# Mutating a minibinder against a gammaproteobacterial acetyltransferase

Target acetyltransferase sequence (possibly one domain): MSKCAILGASGHGKVIAEIAELNGYNSICFFDDRWPEVSQVAHWQVIGTTKQLLENCSCFDAVIVAIGHNQTRIEKQSLLSQKGAHFPTFTHPTATVSQYSQIGEGTVVMAGAVINPFSTIGPSCIINTSATIDHDCVLDEGVHISPGANMAGGVHVGVGSWVGIGASVKQLIKIGNYAVIAAGAAVTRDVLDEQIVAGVPARPLIIKD

Starting binder, 74 residues: SEEKEAERKVKMRIYKRAAIDGYILDEEDEDFLFEDLKNEKVRKKYVDAYRNGKLDEEKLNEYIEKFREDLAKR

The two are predicted to dock like this:
């Protein structure tokens, strides 16, 4: 019986649980730092916090971190990896993933997503429902490409950046680290580290102090 | 100060989360957010959570929804 531990008892966690089942894991346990106050997600059990998972990760054939905040997901995966946890790549059967692409450990590729040739996807990423990653893209660690977002060819997305639902990114754009592309934005120029951009065409938001 | 830096980080987390949700905070919203973060209960719930590494997306969603509701009453 193949066992999978999912850290994060959330809506995202439920989607990952289904993908894990479709990938042949028939025993799924959740972990969440709100445990024991959170003890169940749908029909799956929450059986501990991050601490219990760290102490017991050798009991699981696979571990996945289903936490939306990119930096936290990166940190949790790193800690669990240091304890020997195995982080496969989970790909929904309906995703179209090129044989010439590379996908890092602990990354989840959702239903209907497309990853075209020669793209490199880092570890701990979320390639969400129907997102498209065109040819020769590079996504660094912990990137989240939200549902329906489209990355054109040769795009680079830095560590921990989050591309919002339905956003479009022009070819050859560089997005820095921990940047945010707002929902529906059309990115036609490079985005700096930590920057938030929004609109069509996307413009930086100016944050006071 | 360490307190002001934490407040700034929490503000940035709120702006980023709102943008991901498709809600762009304008200058008027920013003024209200600045005043809201002066409230001791709000600061304890969000700023202290940030400093302790416990500020998660669910808490940010709760804040943004409440904040939007409060603005709608004006």
């Amino acid at each position: 019986m193949s066992k999978c531990a999912i850290l994060g008892a959330s809506g995202h966690g439920k989607v990952i649980a289904e993908i894990a089942e479709l990938n042949g894991y028939n025993s799924i346990c959740f972990f969440d730092d709100r445990w024991p106050e959170v003890s169940q997600v749908a029909h799956w059990q929450v059986i501990g916090t991050t601490k219990q998972l760290l102490e017991n990760c050798s009991c699981f054939d696979a571990v996945i971190v289903a936490i939306g905040h990119n930096q936290t997901r990166i940190e949790k995966q790193s800690l669990l990896s240091q304890k020997g946890a195995h982080f496969p790549t989970f790909t929904h059967p309906t995703a179209t993933v090129s044989q010439y692409s590379q996908i890092g450990e602990g990354t989840v590729v959702m239903a209907g997503a497309v990853i075209n040739p020669f793209s490199t996807i880092g570890p701990s990423c979320i390639i969400n429902t129907s997102a498209t990653i065109d040819h020769d893209c590079v996504l660094d660690e912990g990137v989240h490409i939200s549902p329906g977002a489209n990355m054109a060819g040769g795009v680079h997305v830095g560590v921990g950046s989050w591309v919002g639902i339905g956003a479009s990114v022009k070819q050859l754009i560089k997005i820095g680290n921990y940047a945010v592309i707002a929902a529906g934005a059309a990115v036609t120029r490079d985005v700096l580290d930590e920057q938030i951009v929004a609109g069509v065409p996307a413009r930086p938001l100016i944050i006071k102090d | 100060s360490e307190e002001k830096e934490a407040e700034r980080k929490v503000k940035m987390r709120i702006y980023k989360r709102a943008a991901i949700d498709g809600y762009i905070l304008d200058e008027e919203d920013e003024d209200f957010l600045f005043e809201d973060l002066k409230n001791e209960k709000v600061r304890k719930k969000y700023v202290d959570a940030y400093r302790n590494g416990k500020l998660d997306e669910e808490k940010l969603n709760e804040y943004i929804e409440k904040f939007r509701e409060d603005l709608a009453k004006r």

The site lies mainly in target loops. Binder helix 1 rests against His69, Trp162, Val180, Ala182, Ile196 and Ile207, while helix 2 meets the target's Lys208. All structures and outcomes here are computed, not measured.

Each trial mutates the reference, the best binder so far, and is compared with it. Residues belong to the binder unless assigned to the target.

## Trial 1

What do p.Arg13Met, p.Tyr15Arg and p.Ile20Gln do in helix 1?

Result: A predicted loss, so the reference stays. Met13 gives up arginine's hydrogen bond and packing with target His69. Arg15 still touches target Ile207, and Gln20 target Trp162 and Val180, but Ala19 loses its backbone hydrogen bond to target Ala183. The forfeited bonds may account for the loss.

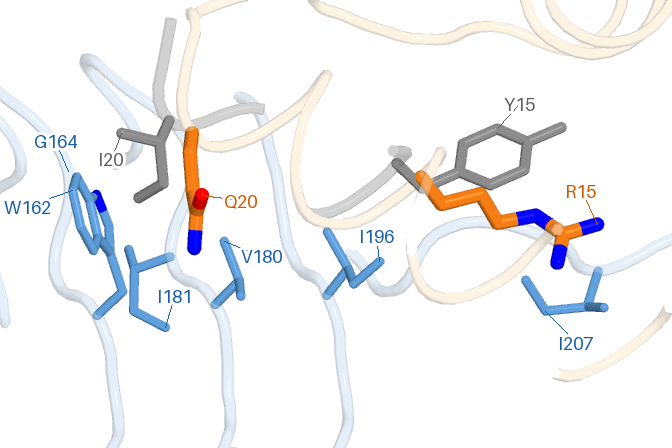
p.Ile20Gln and p.Tyr15Arg near target Trp162, Val180 and Ile207, with old side chains gray, new ones orange and target residues blue. Dashes in these pictures mark polar contacts in a single prediction; the text counts only contacts that most of the models share.

## Trial 2

How does p.Tyr15Arg fare with p.Lys16Ala, also in helix 1?

Result: The pair brings a predicted gain and is carried forward. Arg15 keeps tyrosine's packing on target Ile207 and adds a hydrogen bond to the target's Lys208 backbone. Ala16 only grazes target Val180 and Ile196, surrendering lysine's salt bridge to target Glu194 and bond to the target's Tyr178 backbone. Arginine's reach may compensate, or a small residue may fit better at 16.

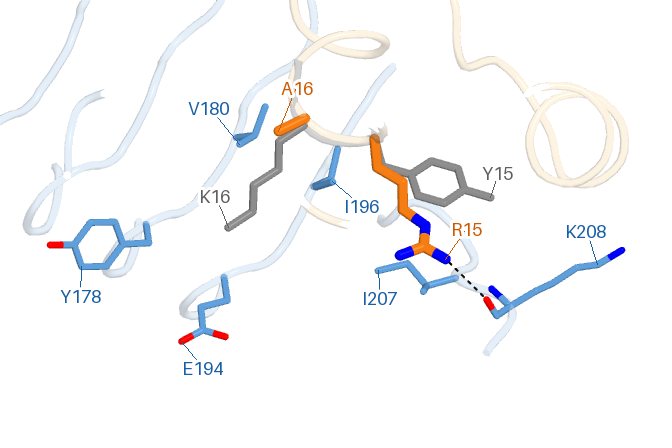
p.Lys16Ala and p.Tyr15Arg beside target Val180, Glu194, Ile207 and Lys208.

## Trial 3

What follows from p.Ala16Pro in helix 1 and p.Glu57Tyr in helix 4?

Result: A large predicted loss. Ala16 lay lightly against target Val180 and Ile196, and Glu57 against target His69 and Trp162; the variant has no reliable placement. Proline lacks the amide hydrogen that helical bonding needs, making it a plausible culprit.

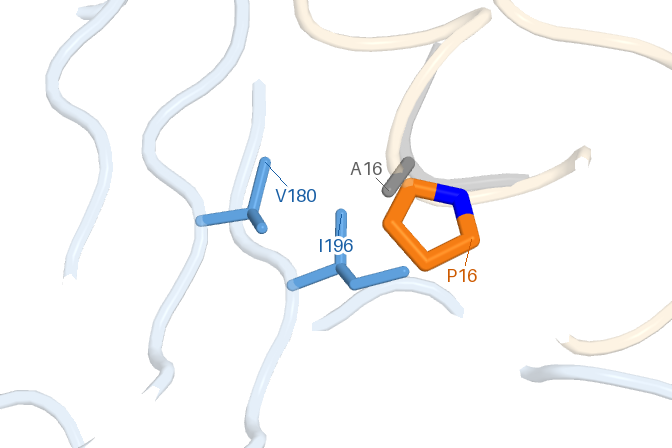
p.Ala16Pro with target Val180 and Ile196.

## Trial 4

What happens with the helix 1 neighbors p.Met12Thr and p.Arg13Lys?

Result: The predicted loss is large. Met12 packed against target Ile207 and Arg13 hydrogen-bonded to target His69, but the variant cannot be positioned with confidence. Both replacements have less reach, and threonine suits helices poorly, so either could contribute.

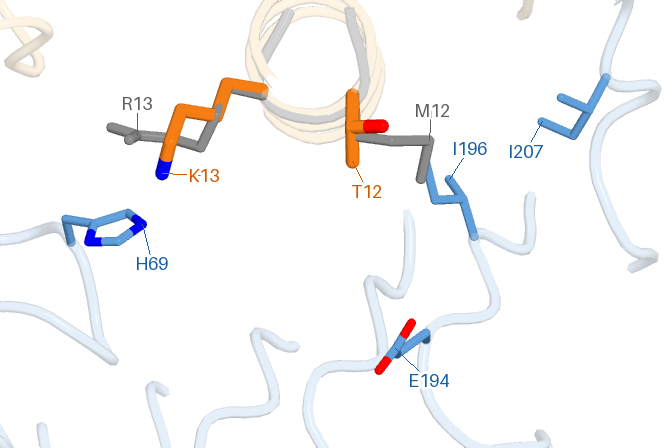
p.Met12Thr and p.Arg13Lys near target His69 and Ile207.

## Trial 5

Consider p.Ala19Gly and p.Ile20His in helix 1, with p.Glu57Phe in helix 4. What is the effect?

Result: A large predicted loss. Ala19 sat on target Ala182 and Ile20 on target Trp162 and Val180, while Glu57 was peripheral. The variant's placement is uncertain. Glycine removes a packing methyl group and loosens helices, and histidine's ring may fit poorly, but the effects cannot be separated.

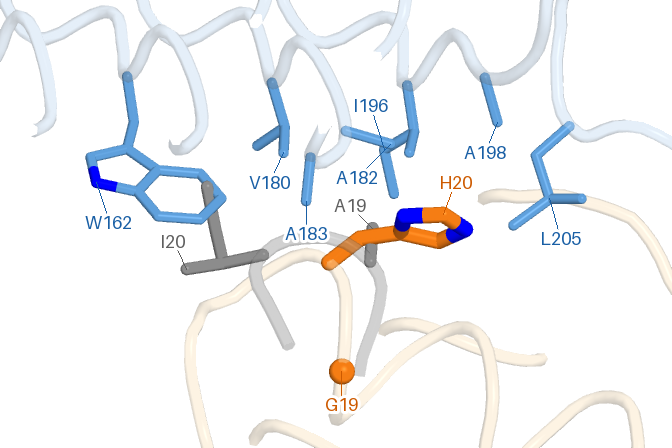
p.Ile20His and p.Ala19Gly beside target Trp162, Val180, Ala182 and Ala183.

## Trial 6

How does p.Ile20Gln behave alongside p.Leu37Phe in helix 2?

Result: Together they give a predicted loss. Gln20 retains target Trp162 but loses Val180, and neither residue at 37 steadily touches the target. Here glutamine seems to sacrifice hydrophobic packing without earning a hydrogen bond, although Phe37 could also disturb the binder's fold.

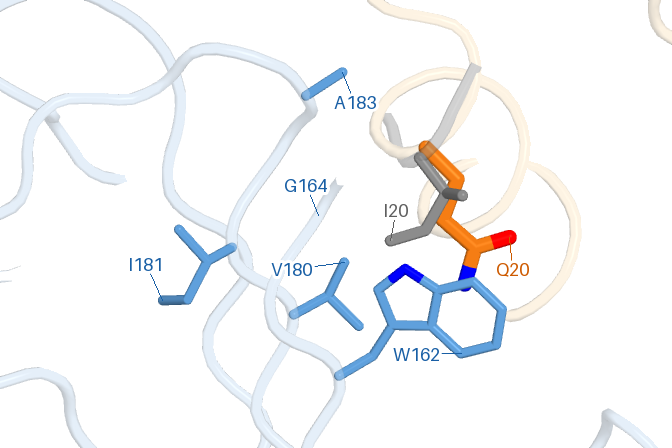
p.Ile20Gln among target Trp162, Val180, Ile181 and Ala183.

## Trial 7

What comes of p.Met12Arg in helix 1 and p.Phe34Asn in helix 2?

Result: A predicted gain makes this the reference. Where methionine touched target Ile207, Arg12 packs on target Glu194 and Ile196 and hydrogen-bonds to the backbones of target Tyr178 and Glu194. Asn34 bonds to the target's Lys208 backbone, whereas phenylalanine had no steady contact. Both plausibly help by pairing with exposed loop backbone.

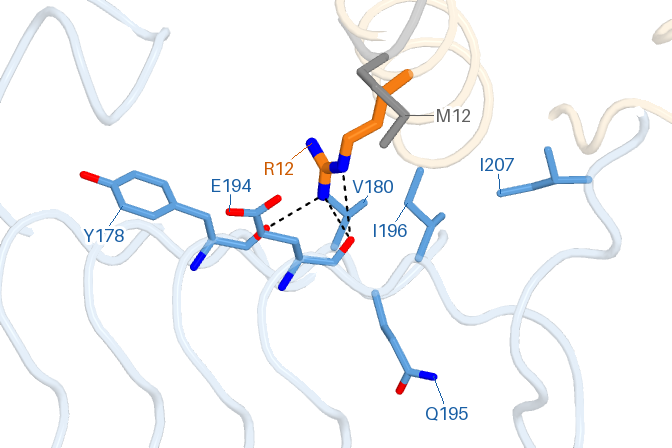
p.Met12Arg with target Tyr178, Glu194, Ile196 and Ile207.

## Trial 8

What if helix 1 receives p.Arg13Met and p.Arg17Gln?

Result: The outcome is a predicted gain, and both mutations are kept. Met13 loses arginine's packing on target His69, and Gln17, like its predecessor, just brushes target Trp162. Elsewhere, Glu30 gains a hydrogen bond to the target's Lys208 backbone. Contacts at the mutated positions do not explain the gain.

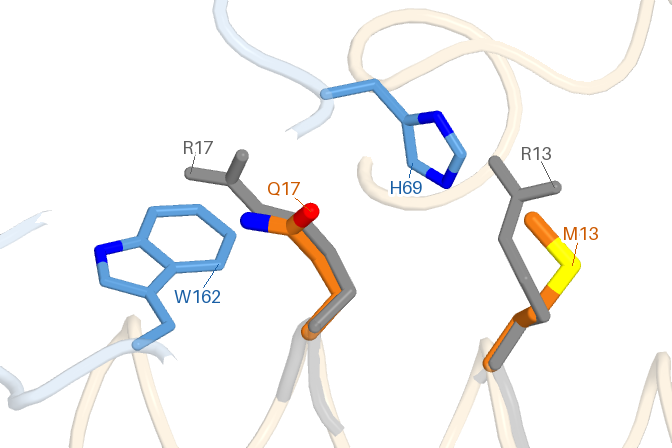
p.Arg13Met and p.Arg17Gln near target His69 and Trp162.

## Trial 9

How do p.Lys11Ser and p.Gln17Ala, both shortening helix 1 side chains, perform?

Result: They produce a large predicted loss. Faint contacts vanish, from Lys11 to target Asp209 and from Gln17 to target Trp162. Arg15 also loses a salt bridge to target Asp209, and Asn34 its bond to the target's Lys208 backbone. These peripheral residues may support the interface indirectly.

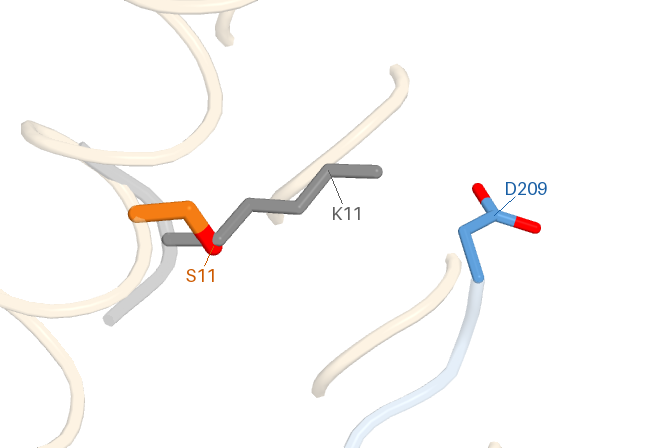
p.Lys11Ser beside target Asp209.

## Trial 10

What is the effect of p.Ile20Met in helix 1 with p.Arg51Gln in helix 3?

Result: A large predicted loss. Met20 keeps target Trp162 but trades Val180 for Gly164; position 51 makes no steady target contact either way. Flexible methionine may fill this spot less well than branched isoleucine, though that modest shift hardly explains so large a loss.

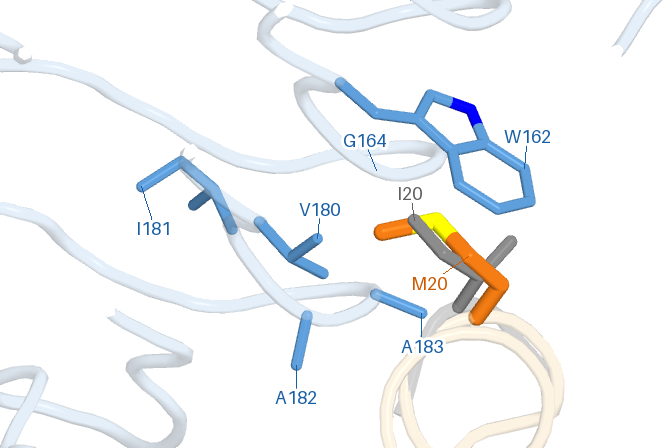
p.Ile20Met among target Trp162, Gly164 and Val180.

## Trial 11

What do p.Arg12Glu in helix 1 and p.Glu30His in helix 2 change?

Result: Another large predicted loss. Glu12 abandons arginine's packing on target Glu194 and Ile196, probably repelled by the acidic Glu194. His30 only skims target Lys208, without glutamate's bond to its backbone, and Ala16 slips off target Val180.

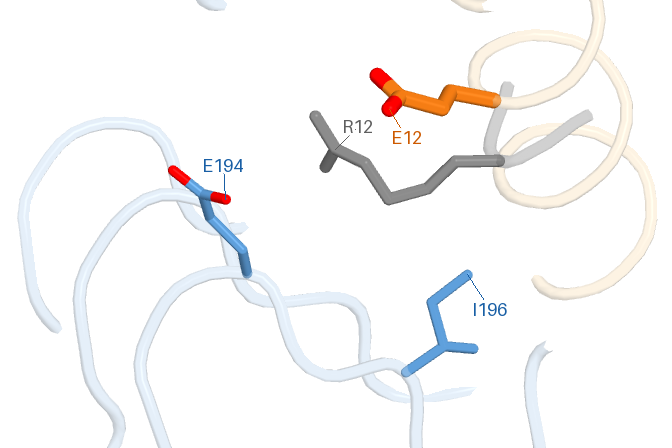
p.Arg12Glu near target Glu194 and Ile196.

## Trial 12

What happens with leucine in helices 1 and 2, through p.Ala16Leu and p.Glu30Leu?

Result: This pair suffers a large predicted loss. Ala16 packed on target Val180 and Glu30 bonded to the target's Lys208 backbone; now no dependable binding arrangement emerges. Leu16 may crowd a close approach, and Leu30's side chain cannot hydrogen-bond.

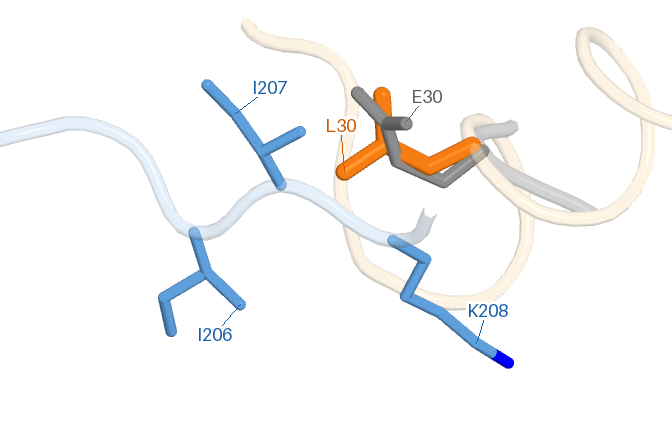
p.Glu30Leu, with the variant laid onto the earlier design's pose, beside target Ile206, Ile207 and Lys208.

## Trial 13

How does p.Ile20Gln fare with p.Ile24Glu in the following loop and p.Asn61Glu in helix 4?

Result: A predicted gain, and all three enter the reference. Gln20 keeps target Trp162 and exchanges Val180 packing for hydrogen bonds to the backbones of target Ile181 and Ala183, although Ala19 loses its own bond to the latter. Glu24 packs on target Ala198 and Leu205 as isoleucine did, and position 61 still has no steady target contact.

Glutamine made no such bonds in trials 1 and 6, so its value probably depends on surrounding residues positioning its amide.

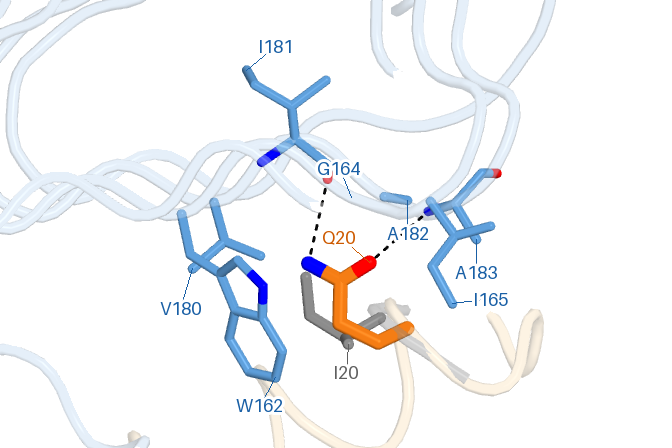
p.Ile20Gln with target Trp162, Val180, Ile181 and Ala183.

## Trial 14

What follows from p.Lys9Ser, p.Arg15Leu and p.Gln17His in helix 1?

Result: The combination gives a predicted loss. Leu15 only grazes target Ile196 and Ile206, forfeiting arginine's packing, its bond to the target's Lys208 backbone and its salt bridge to target Asp209. Ser9 remains marginal near target Gln71. His17 packs more fully on target Trp162, but Ala19 and Glu24 lose their packing. Removing Arg15 is the likeliest cause.

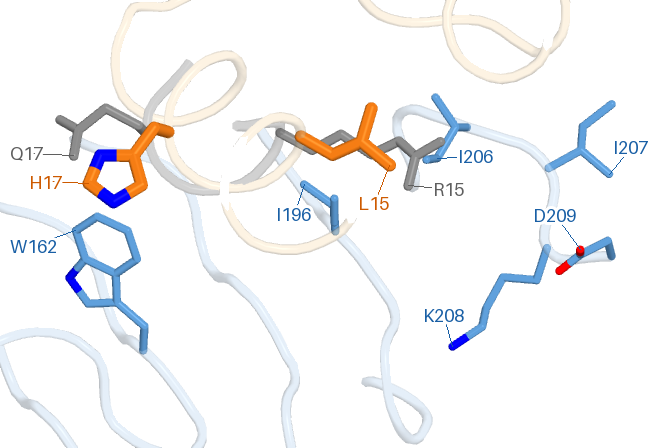
p.Arg15Leu and p.Gln17His near target Trp162, Ile196, Lys208 and Asp209.

## Trial 15

What do p.Met13Leu in helix 1 and p.Glu30Met in helix 2 do?

Result: A large predicted loss leaves the reference unchanged. Leu13 packs on target His69, as Met13 does in this reference. Met30 still touches target Lys208 but loses glutamate's bond to its backbone and contact with target Ile207. Arg15 and Asn34 also lose their bonds to that backbone, suggesting that Glu30 steadies a shared network.

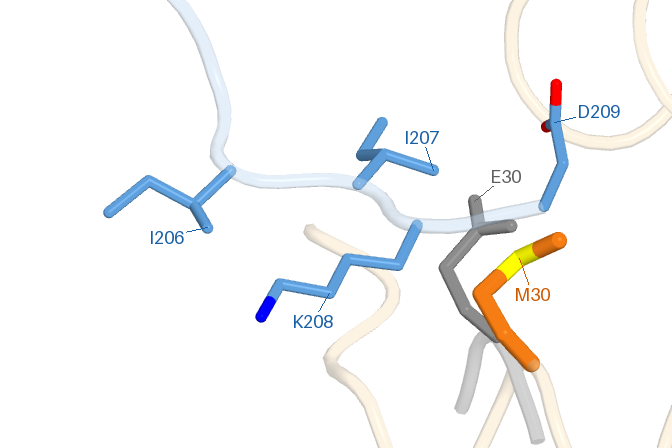
p.Glu30Met beside target Ile207, Lys208 and Asp209.

## The best design

The trial 13 binder is best overall, with a large predicted gain over the start and a confidently modelled interface. It combines the mutations of trials 2, 7, 8 and 13.

Final sequence: SEEKEAERKVKRMIRAQAAQDGYELDEEDEDFLNEDLKNEKVRKKYVDAYRNGKLDEEKLEEYIEKFREDLAKR

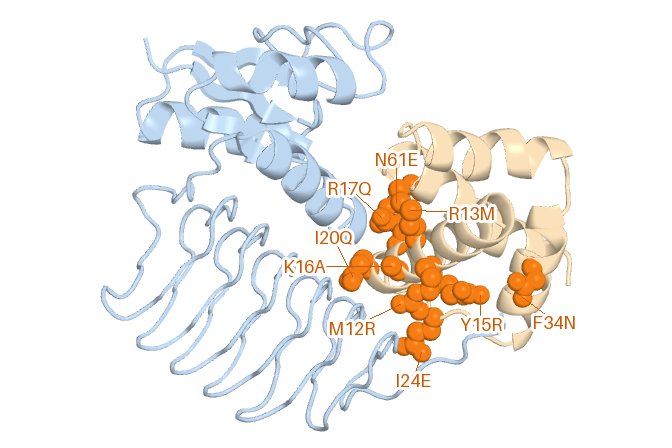
The final complex, with the target pale blue, the binder pale orange and side chains that differ from the start as orange spheres.

## What this target wants

The predictions favor polar side chains that reach exposed loop backbone, though no mutation was tried alone. Arg12 bonds to target Tyr178 and Glu194, while Arg15, Glu30 and Asn34 converge on target Lys208. Salt bridges from Arg15 to target Asp209, Asp31 to target Lys208 and Asp56 to target Arg34 complement the target's charges.

Small alanines at 16 and 19 suit the surface formed by target Trp162, Val180 and Ala182. Position 20 favors isoleucine for packing, or glutamine when it can bond to the backbones of target Ile181 and Ala183.

The predictions argue against an acid at 12, leucine at 15, proline or leucine at 16, glycine at 19, histidine or methionine at 20, and trimming 11 and 17 together. Every variant replacing Glu30 brings a large predicted loss, so glutamate is the favored choice there.